Q: The target is Immunity protein 26 from Hyphomicrobiales, possibly just one domain of it: MKRSYPDSSVFLVPLKDGGFARGVVARTAPTGKLLLGYFFGPRLASQTDVDLSGLEPNDAVLSLRFGDLGLFKGLWRVVGKLPSWDPTKWPMPNAVRRDPLGKTKPILIRYDDNDPSKILSEEVLENDNDLPADGLAGYAFVEAKLSKLLA

The starting nanobody, numbered sequentially along its chain, is: DVQLVESGGGLVQPGGSLRLSCAASGRTISSYSNGWFRQAPGKAREFVVAIARDDTTFDAVSLEGRFTISRDNAKNTVYLQINSLRPEDTAVYYCASSWDDLFNDDPEYDGSYYWGQGTLVTVSS

Predicted starting complex, target first:
């Protein structure tokens, strides 16, 4: 089965307690299995007549790297593409690797602008910051996180 | 050296309840995502429930909310509460900790997890 969610694809994420959030595929790793996503409120009541216009990266409630399993299995339904697509407007977000044992300083991880699986650089930070934790998200986590953010 | 040790497994009757514990060495559970997986005889290991670093919880939809994860950071321990036990819940239950919030049933992508050795739950027929 072919993967049918190229960059600019808009898809729906089912939420706990009903409804949906819109997501956008902003980058795709060469394997097609690891993507950059931007996710949006408000919670939509219906899967029909979904508005694909007006989604701007700065309005996203969540942006992260995620595994494609939700899209691949059809749990997250693709509903179309953005009307216009300029990938330079949808940056790769920075993330921080934090040592859970506290033995090392935080590390800023920068990903390649075109490949969300490729680390461009790692920088040791003297102090921690508010950037999200580095990691790859599965679909169940994304669903739960969005449900909480859009409650 | 990070170690996870499960306990609380055993033989239970259908309809019963059981609480499993996962004691972690060191004070690391609040800095990790924590989860439970299970493996029934002859089946692949499957995701049950997880708690992310921000306390967001999520579970496998097919388990109908019968499985609840919690953690006690002071005791560095993660718990699994299993209610309304059914014979199909018979499995070895594994505690896991991860730097990532990727809790799914794809065993080829789970190299970032720390695993316990498991505890057996048997639900009598």
């Amino acid at each position: 089965m072919k993967r049918s969610y190229p960059d600019s694809s808009v898809f729906l994420v089912p939420l706990k307690d009903g409804g949906f959030a819109r997501g956008v595929v902003a980058r795709t790793a060469p394997t097609g299995k690891l993507l950059l996503g931007y996710f949006f409120g408000p919670r939509l009541a219906s899967q029909t007549d979904v508005d694909l216009s007006g989604l701007e990266p700065n309005d996203a409630v969540l942006s992260l790297r995620f595994g494609d399993l939700g899209l691949f299995k059809g749990l997250w339904r693709v509903v179309g593409k953005l009307p216009s697509w300029d990938p330079t407007k949808w940056p790769m977000p920075n993330a921080v690797r934090r040592d859970p044992l506290g033995k090392t300083k935080p590390i800023l991880i920068r990903y390649d602008d075109n490949d969300p699986s490729k680390i461009l650089s790692e920088e040791v930070l003297e102090n921690d910051n508010d950037l999200p934790a580095d990691g790859l998200a599965g679909y169940a986590f994304v669903e739960a996180k969005l449900s909480k953010l859009l409650a | 050296d990070v170690q996870l040790v499960e306990s609380g497994g055993g033989l239970v009757q259908p309809g019963g309840s059981l609480r499993l514990s996962c004691a972690a060495s060191g004070r690391t559970i609040s800095s990790y995502s924590n989860g439970w997986f299970r493996q029934a005889p002859g089946k692949a290991r499957e995701f049950v429930v997880a708690i992310a670093r921000d306390d967001t919880t999520f579970d496998a939809v097919s388990l109908e909310g019968r499985f609840t994860i919690s953690r006690d950071n002071a005791k560095n321990t993660v718990y699994l509460q299993i209610n309304s036990l059914r014979p199909e819940d018979t499995a070895v239950y594994y505690c896991a900790s991860s730097w990532d919030d990727l809790f799914n049933d794809d065993p080829e992508y789970d190299g970032s997890y720390y695993w316990g050795q498991g505890t057996l739950v048997t639900v009598s027929s």

A: All structures and binding effects discussed here are computed, not measured.

Q: Does the binder gain affinity with lysine in place of Phe103 and arginine in place of Asp105?

A: No, predicted affinity falls sharply. In CDR3, Phe103 has no steady contact and Asp105 only grazes the target's Leu69, yet the candidate cannot be placed with confidence. Added positive charge may suit this lysine-bearing surface poorly.

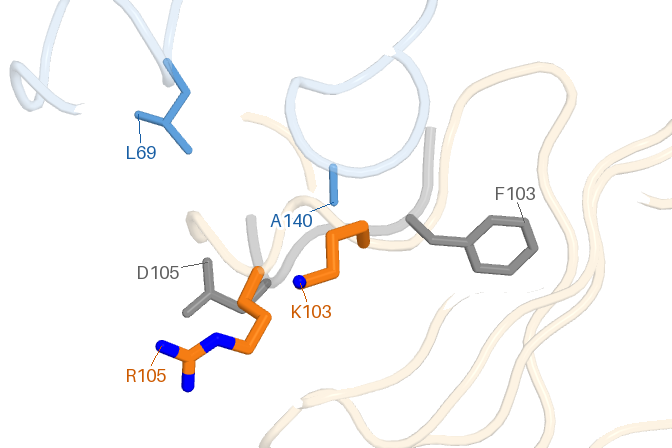
Lys103 and Arg105 near the target's Leu69 and Ala140, with old side chains gray, new ones orange and the target blue. Only one of the repeated predictions is pictured each time, with dashes for its possible hydrogen bonds; the text counts only contacts that most of the models share.

Q: Your verdict on glutamate in place of Leu102, glycine in place of Asn104 and isoleucine in place of Pro107: help, hindrance or neither?

A: A major hindrance, as modelled, with no reliable pose. Leu102 rests against the target's Leu136, and the two backbones hydrogen-bond; the other two residues contribute little contact. Charge beside that leucine could be costly, as could reshaping CDR3.

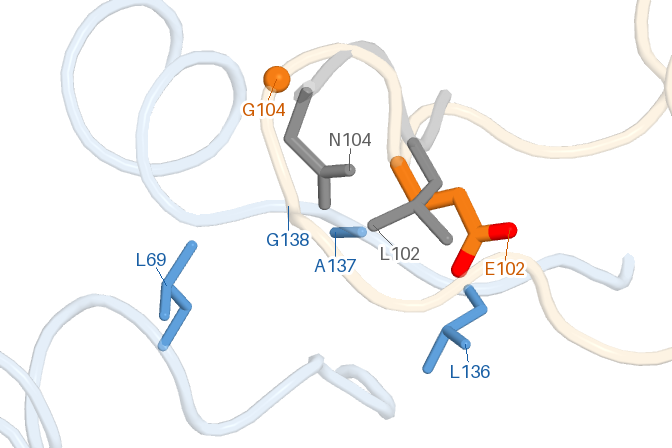
Glu102 and Gly104 with the target's Leu69 and Leu136 to Gly138.

Q: Is the candidate with glutamine in place of Arg53 and serine in place of Thr56 a stronger binder?

A: No, it is predicted to be weaker, and its placement is uncertain. In CDR2, Arg53 brushes the target's Ala133 and Asp134, while Thr56 lies against its Ala144. Serine lacks threonine's methyl group, which may matter there.

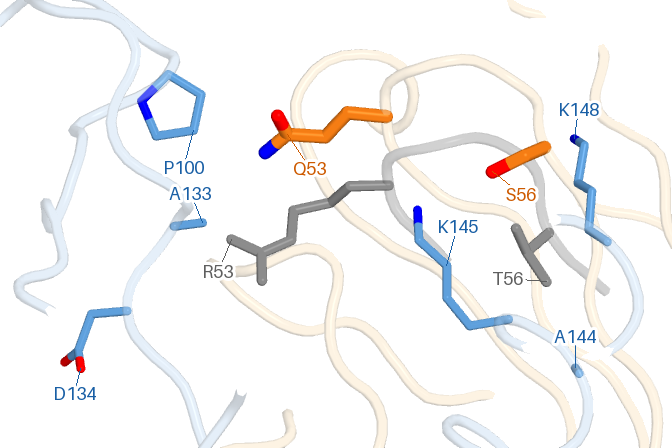
Gln53 and Ser56 with the target's Ala133, Asp134 and Ala144.

Q: Evaluate leucine in place of Arg53 with glycine in place of Asp101.

A: It probably matches the reference, still the starting design. Leu53 has no steady contact, and Gly101 only skims the target's Phe141, which Asp101 leans on. Neighbors may compensate: the binder's Leu102 trades its backbone hydrogen bond for packing on the target's Gly135 and Phe141, and the binder's Phe103 gains a backbone bond to the target's Gly138.

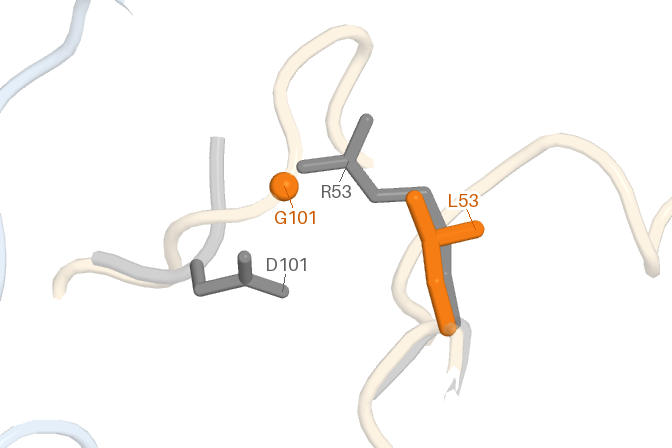
Leu53 and Gly101, with the old binder overlaid on the new pose.

Q: Does affinity rise with asparagine in place of Ser31, leucine in place of Asp54 and serine in place of Asp101?

A: No, computed affinity drops, and no dependable pose emerges. In the reference, Ser31 in CDR1 hydrogen-bonds to the backbone of the target's Pro100, Asp101 meets its Phe141, and Asp54 forms a salt bridge with its Lys145. Leucine cannot make that bridge, one plausible cause.

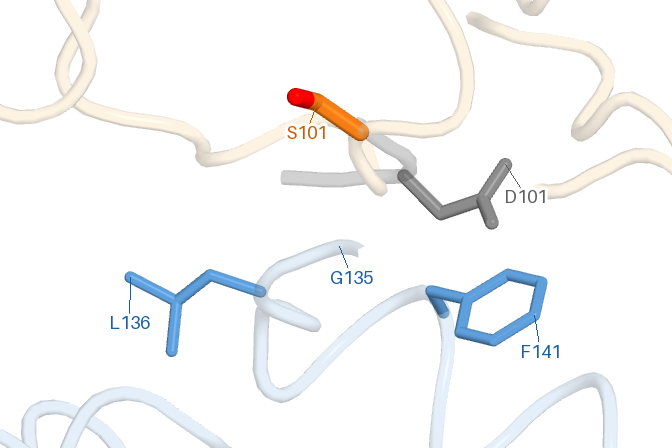
Ser101, overlaid on the earlier pose, with the target's Gly135, Leu136 and Phe141.

Q: Do glutamate in place of Tyr32 and methionine in place of Arg53 help or hinder?

A: They are expected to hinder badly, leaving the pose unresolved. Tyr32 sits against the target's Pro100, and aromatic rings suit proline better than carboxylates do. Since the lightly engaged Arg53 is replaceable in an earlier candidate, suspicion falls mainly on position 32.

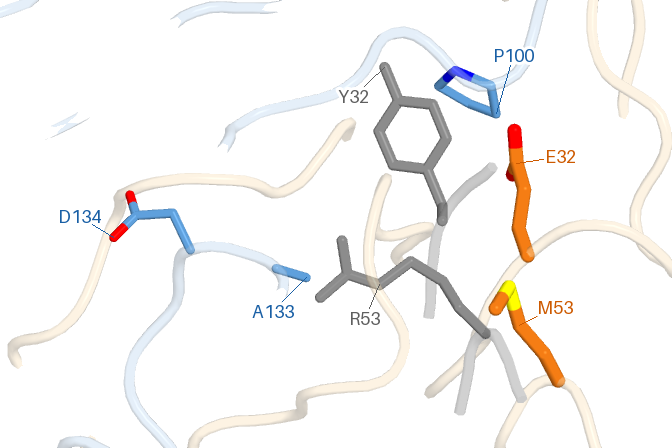
Glu32 and Met53 with the target's Pro100, Ala133 and Asp134.

Q: Is binding stronger with phenylalanine in place of Asp105 and asparagine in place of Tyr109?

A: No, it is predicted to be far weaker, without a trustworthy pose. Tyr109 covers the target's Leu136, which a small polar amide would do poorly. Phenylalanine might also crowd the area by the target's Leu69.

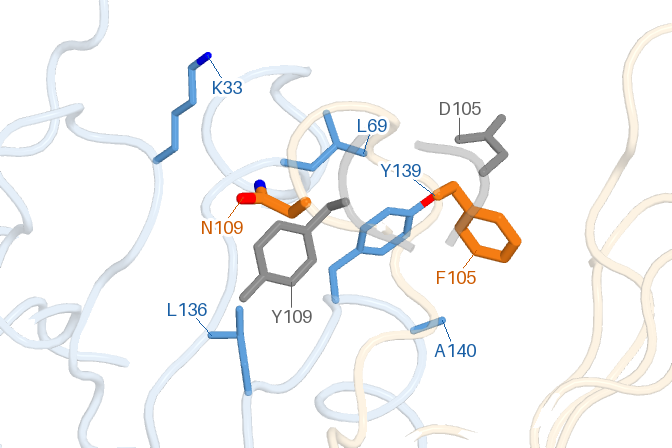
Phe105 and Asn109 with the target's Leu69, Leu136 and Tyr139.

Q: How do serine in place of Tyr32 and glutamine in place of Phe58 compare with the reference?

A: They probably underperform it by a wide margin, and the placement is unclear. Two aromatic rings go: one against the target's Pro100, the other against Ala140 and Phe141 on a target helix. Polar replacements seem ill suited to these nonpolar surfaces.

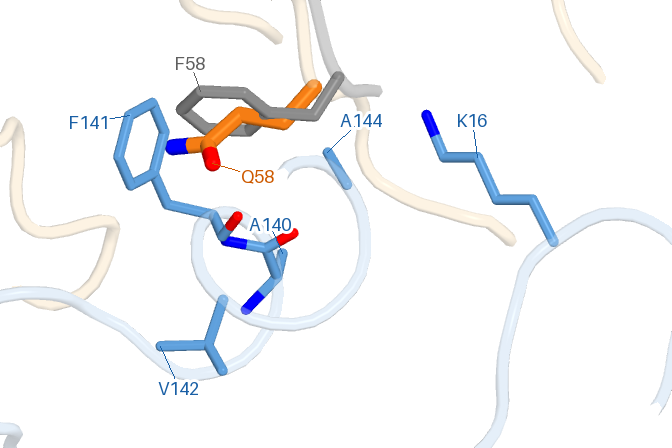
Gln58 with the target's Lys16, Ala140 and Phe141.

Q: Is leucine in place of Tyr109 a gain-of-affinity swap?

A: Yes, predicted affinity improves greatly, making this the reference. Leucine keeps the contact with the target's Leu136 and also reaches its Lys33. The binder shifts: its Asp54 switches from the target's Lys145 to Lys148, its Leu102 gains the target's Gly135 and Phe141, and its Ala52 and Thr56 lose their packing. This lone swap earns the credit, perhaps through that reseating.

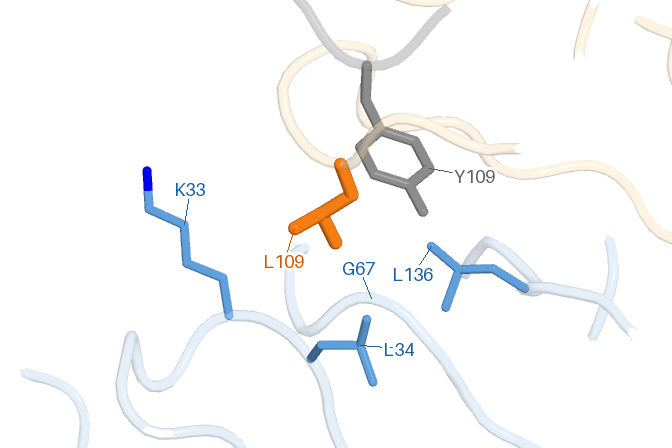
Leu109 with the target's Lys33 and Leu136.

Q: Your verdict on tyrosine in place of Ser31 and arginine in place of Trp99?

A: A predicted help, and both carry forward. Serine touches the target's Pro100, while the larger tyrosine spans its Pro100 and Leu101. Trp99 only grazes the target's Arg97, and arginine puts a like charge beside it, so the wider packing at 31 is the likelier benefit.

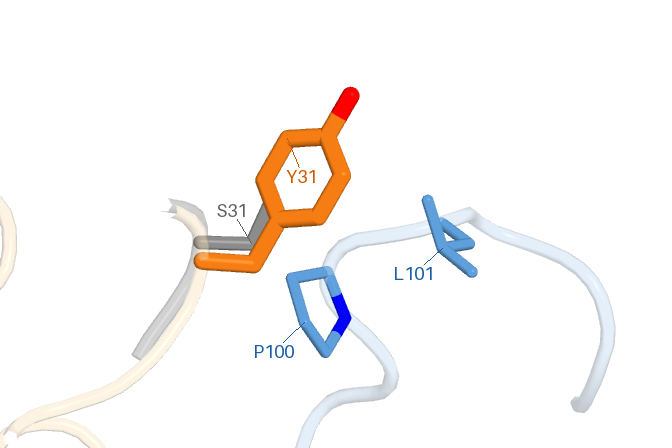
Tyr31 with the target's Pro100 and Leu101.

Q: Is the candidate with tryptophan in place of both Leu102 and Asp106 stronger?

A: No, it is modelled as much weaker. Leu102 contacts the target's Gly135, Leu136 and Phe141, whereas tryptophan meets Leu136 and Ala137. Trp106 loses aspartate's contact with the target's Leu69. The bulk may dislodge the binder, whose Tyr32 leaves the target's Pro100 while its Asp54 and Thr56 release the target's Lys148.

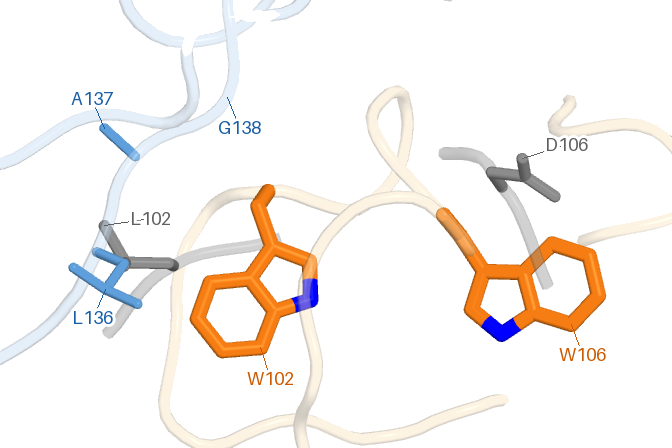
Trp102 and Trp106 near the target's Leu136 to Gly138, with the old binder overlaid on the new pose.

Q: Evaluate alanine in place of Ser33 with glycine in place of Asn104.

A: It probably outperforms the reference, and so replaces it. Position 33 has no steady contact either way. Asn104 packs against the target's Leu136, while glycine makes a backbone-to-backbone hydrogen bond with it, perhaps because it bends more freely. The earlier loss involving Gly104 may therefore reflect its companion swaps.

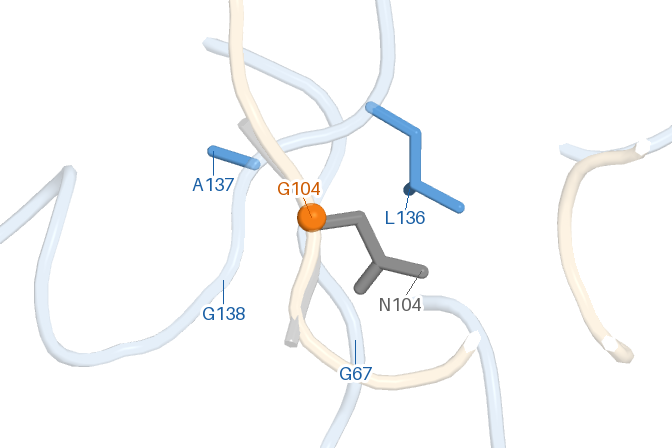
Gly104 with the target's Gly67 and Leu136 to Gly138.

Q: Does affinity increase with asparagine in place of Leu102 and aspartate in place of Gly111?

A: No, expected affinity falls steeply. Leu102 nestles among the target's Gly135, Leu136, Ala137 and Phe141; asparagine merely brushes Leu136 to Gly138. Position 111 has no steady contact before or after. In the shifted pose, the binder's Tyr31 gains the target's Asp99, but the contacts with the target's Pro100 through Tyr32, Ala140 through Phe47 and Lys148 through Asp54 disappear.

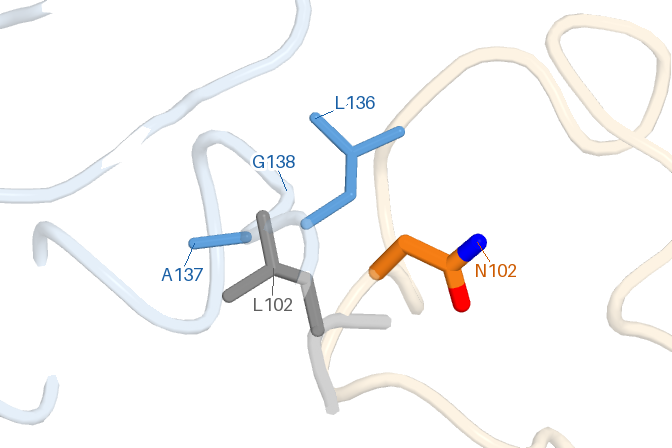
Asn102 near the target's Leu136 to Gly138, with the old binder overlaid on the new pose.

Q: Help or hindrance: asparagine in place of Leu102, tyrosine in place of Leu109 and glutamate in place of Asp110?

A: A help, by prediction, and it becomes the reference. Asn102 again makes only glancing contact. The restored Tyr109 keeps the target's Leu136 but not its Lys33, and Glu110 loses aspartate's contact with that Leu136. As the pose shifts, the binder's Thr28 and Ser30 take over the target's Leu101 and Pro100 from Tyr31 and Tyr32, and Tyr31 moves to the target's Arg97. These contacts don't clearly explain the gain, but Asn102 evidently depends on context.

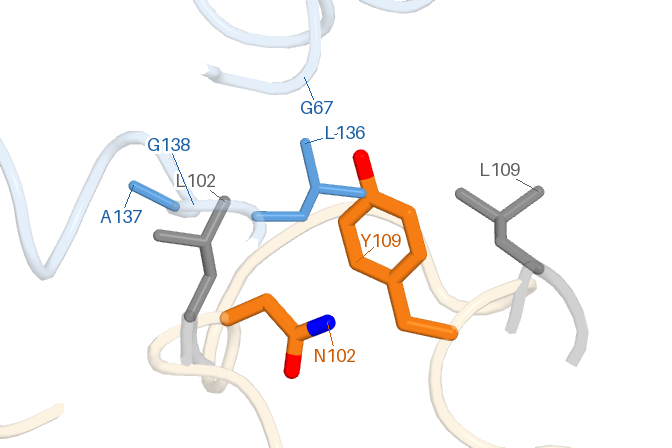
Asn102 and Tyr109 near the target's Gly67 and Leu136 to Gly138, with the old binder overlaid on the new pose.

Q: Do serine in place of Arg99 and tryptophan in place of Asp105 make a stronger binder?

A: No, a far weaker one is predicted, with no convincing pose. The backbone of Arg99 hydrogen-bonds to the target's Arg97. Asp105 fits against the target's Leu69, Gly138 and Tyr139 and bonds to that tyrosine's backbone, an arrangement tryptophan probably cannot keep.

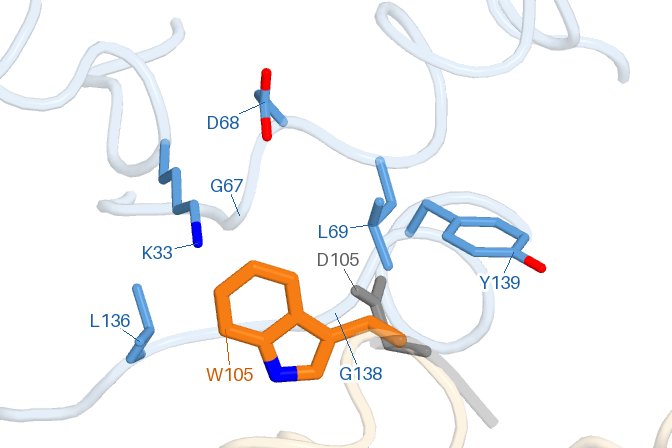
Trp105 with the target's Leu69, Gly138 and Tyr139.

Q: Which design comes out best?

A: The one carrying Tyr31, Ala33, Arg99, Asn102, Gly104 and Glu110, with Tyr109 restored. It has a confidently modelled interface and is predicted to bind far better than the start: DVQLVESGGGLVQPGGSLRLSCAASGRTISYYANGWFRQAPGKAREFVVAIARDDTTFDAVSLEGRFTISRDNAKNTVYLQINSLRPEDTAVYYCASSRDDNFGDDPEYEGSYYWGQGTLVTVSS

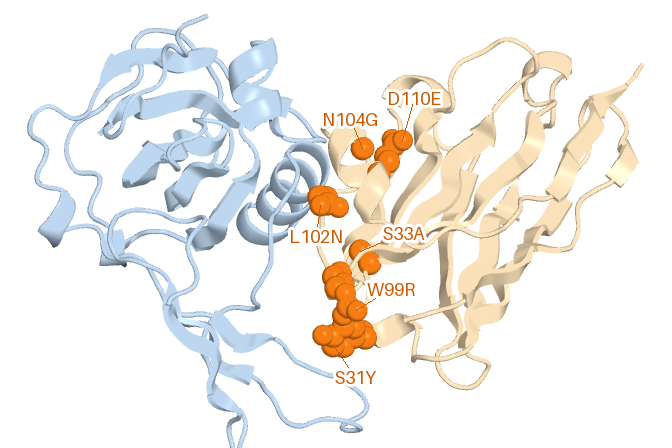
The final complex, with the target pale blue, the binder pale orange and changed side chains as orange spheres.

Q: What does this target want from a binder?

A: The predictions favor a CDR3 that hydrogen-bonds to the target's backbone from Leu136 to Tyr139, using Asp100, Asp101, a flexible Gly104 and a compact Asp105. They favor nonpolar cover: leucine or tyrosine at binder position 109 for the target's Leu136, Phe58 for its Ala140 and Phe141, and Tyr31 for its loop from Arg97 to Leu101. The binder's acidic Asp54, Asp100 and Glu108 pair with the target's Lys145, Arg97 and Lys33, respectively.

They disfavor candidates with bulky residues at binder position 105, glutamate or tryptophan at 102, asparagine at 109, or small or charged replacements for Tyr32. Those swaps all come with others, so individual blame remains an inference, and a residue's value can change as the pose shifts.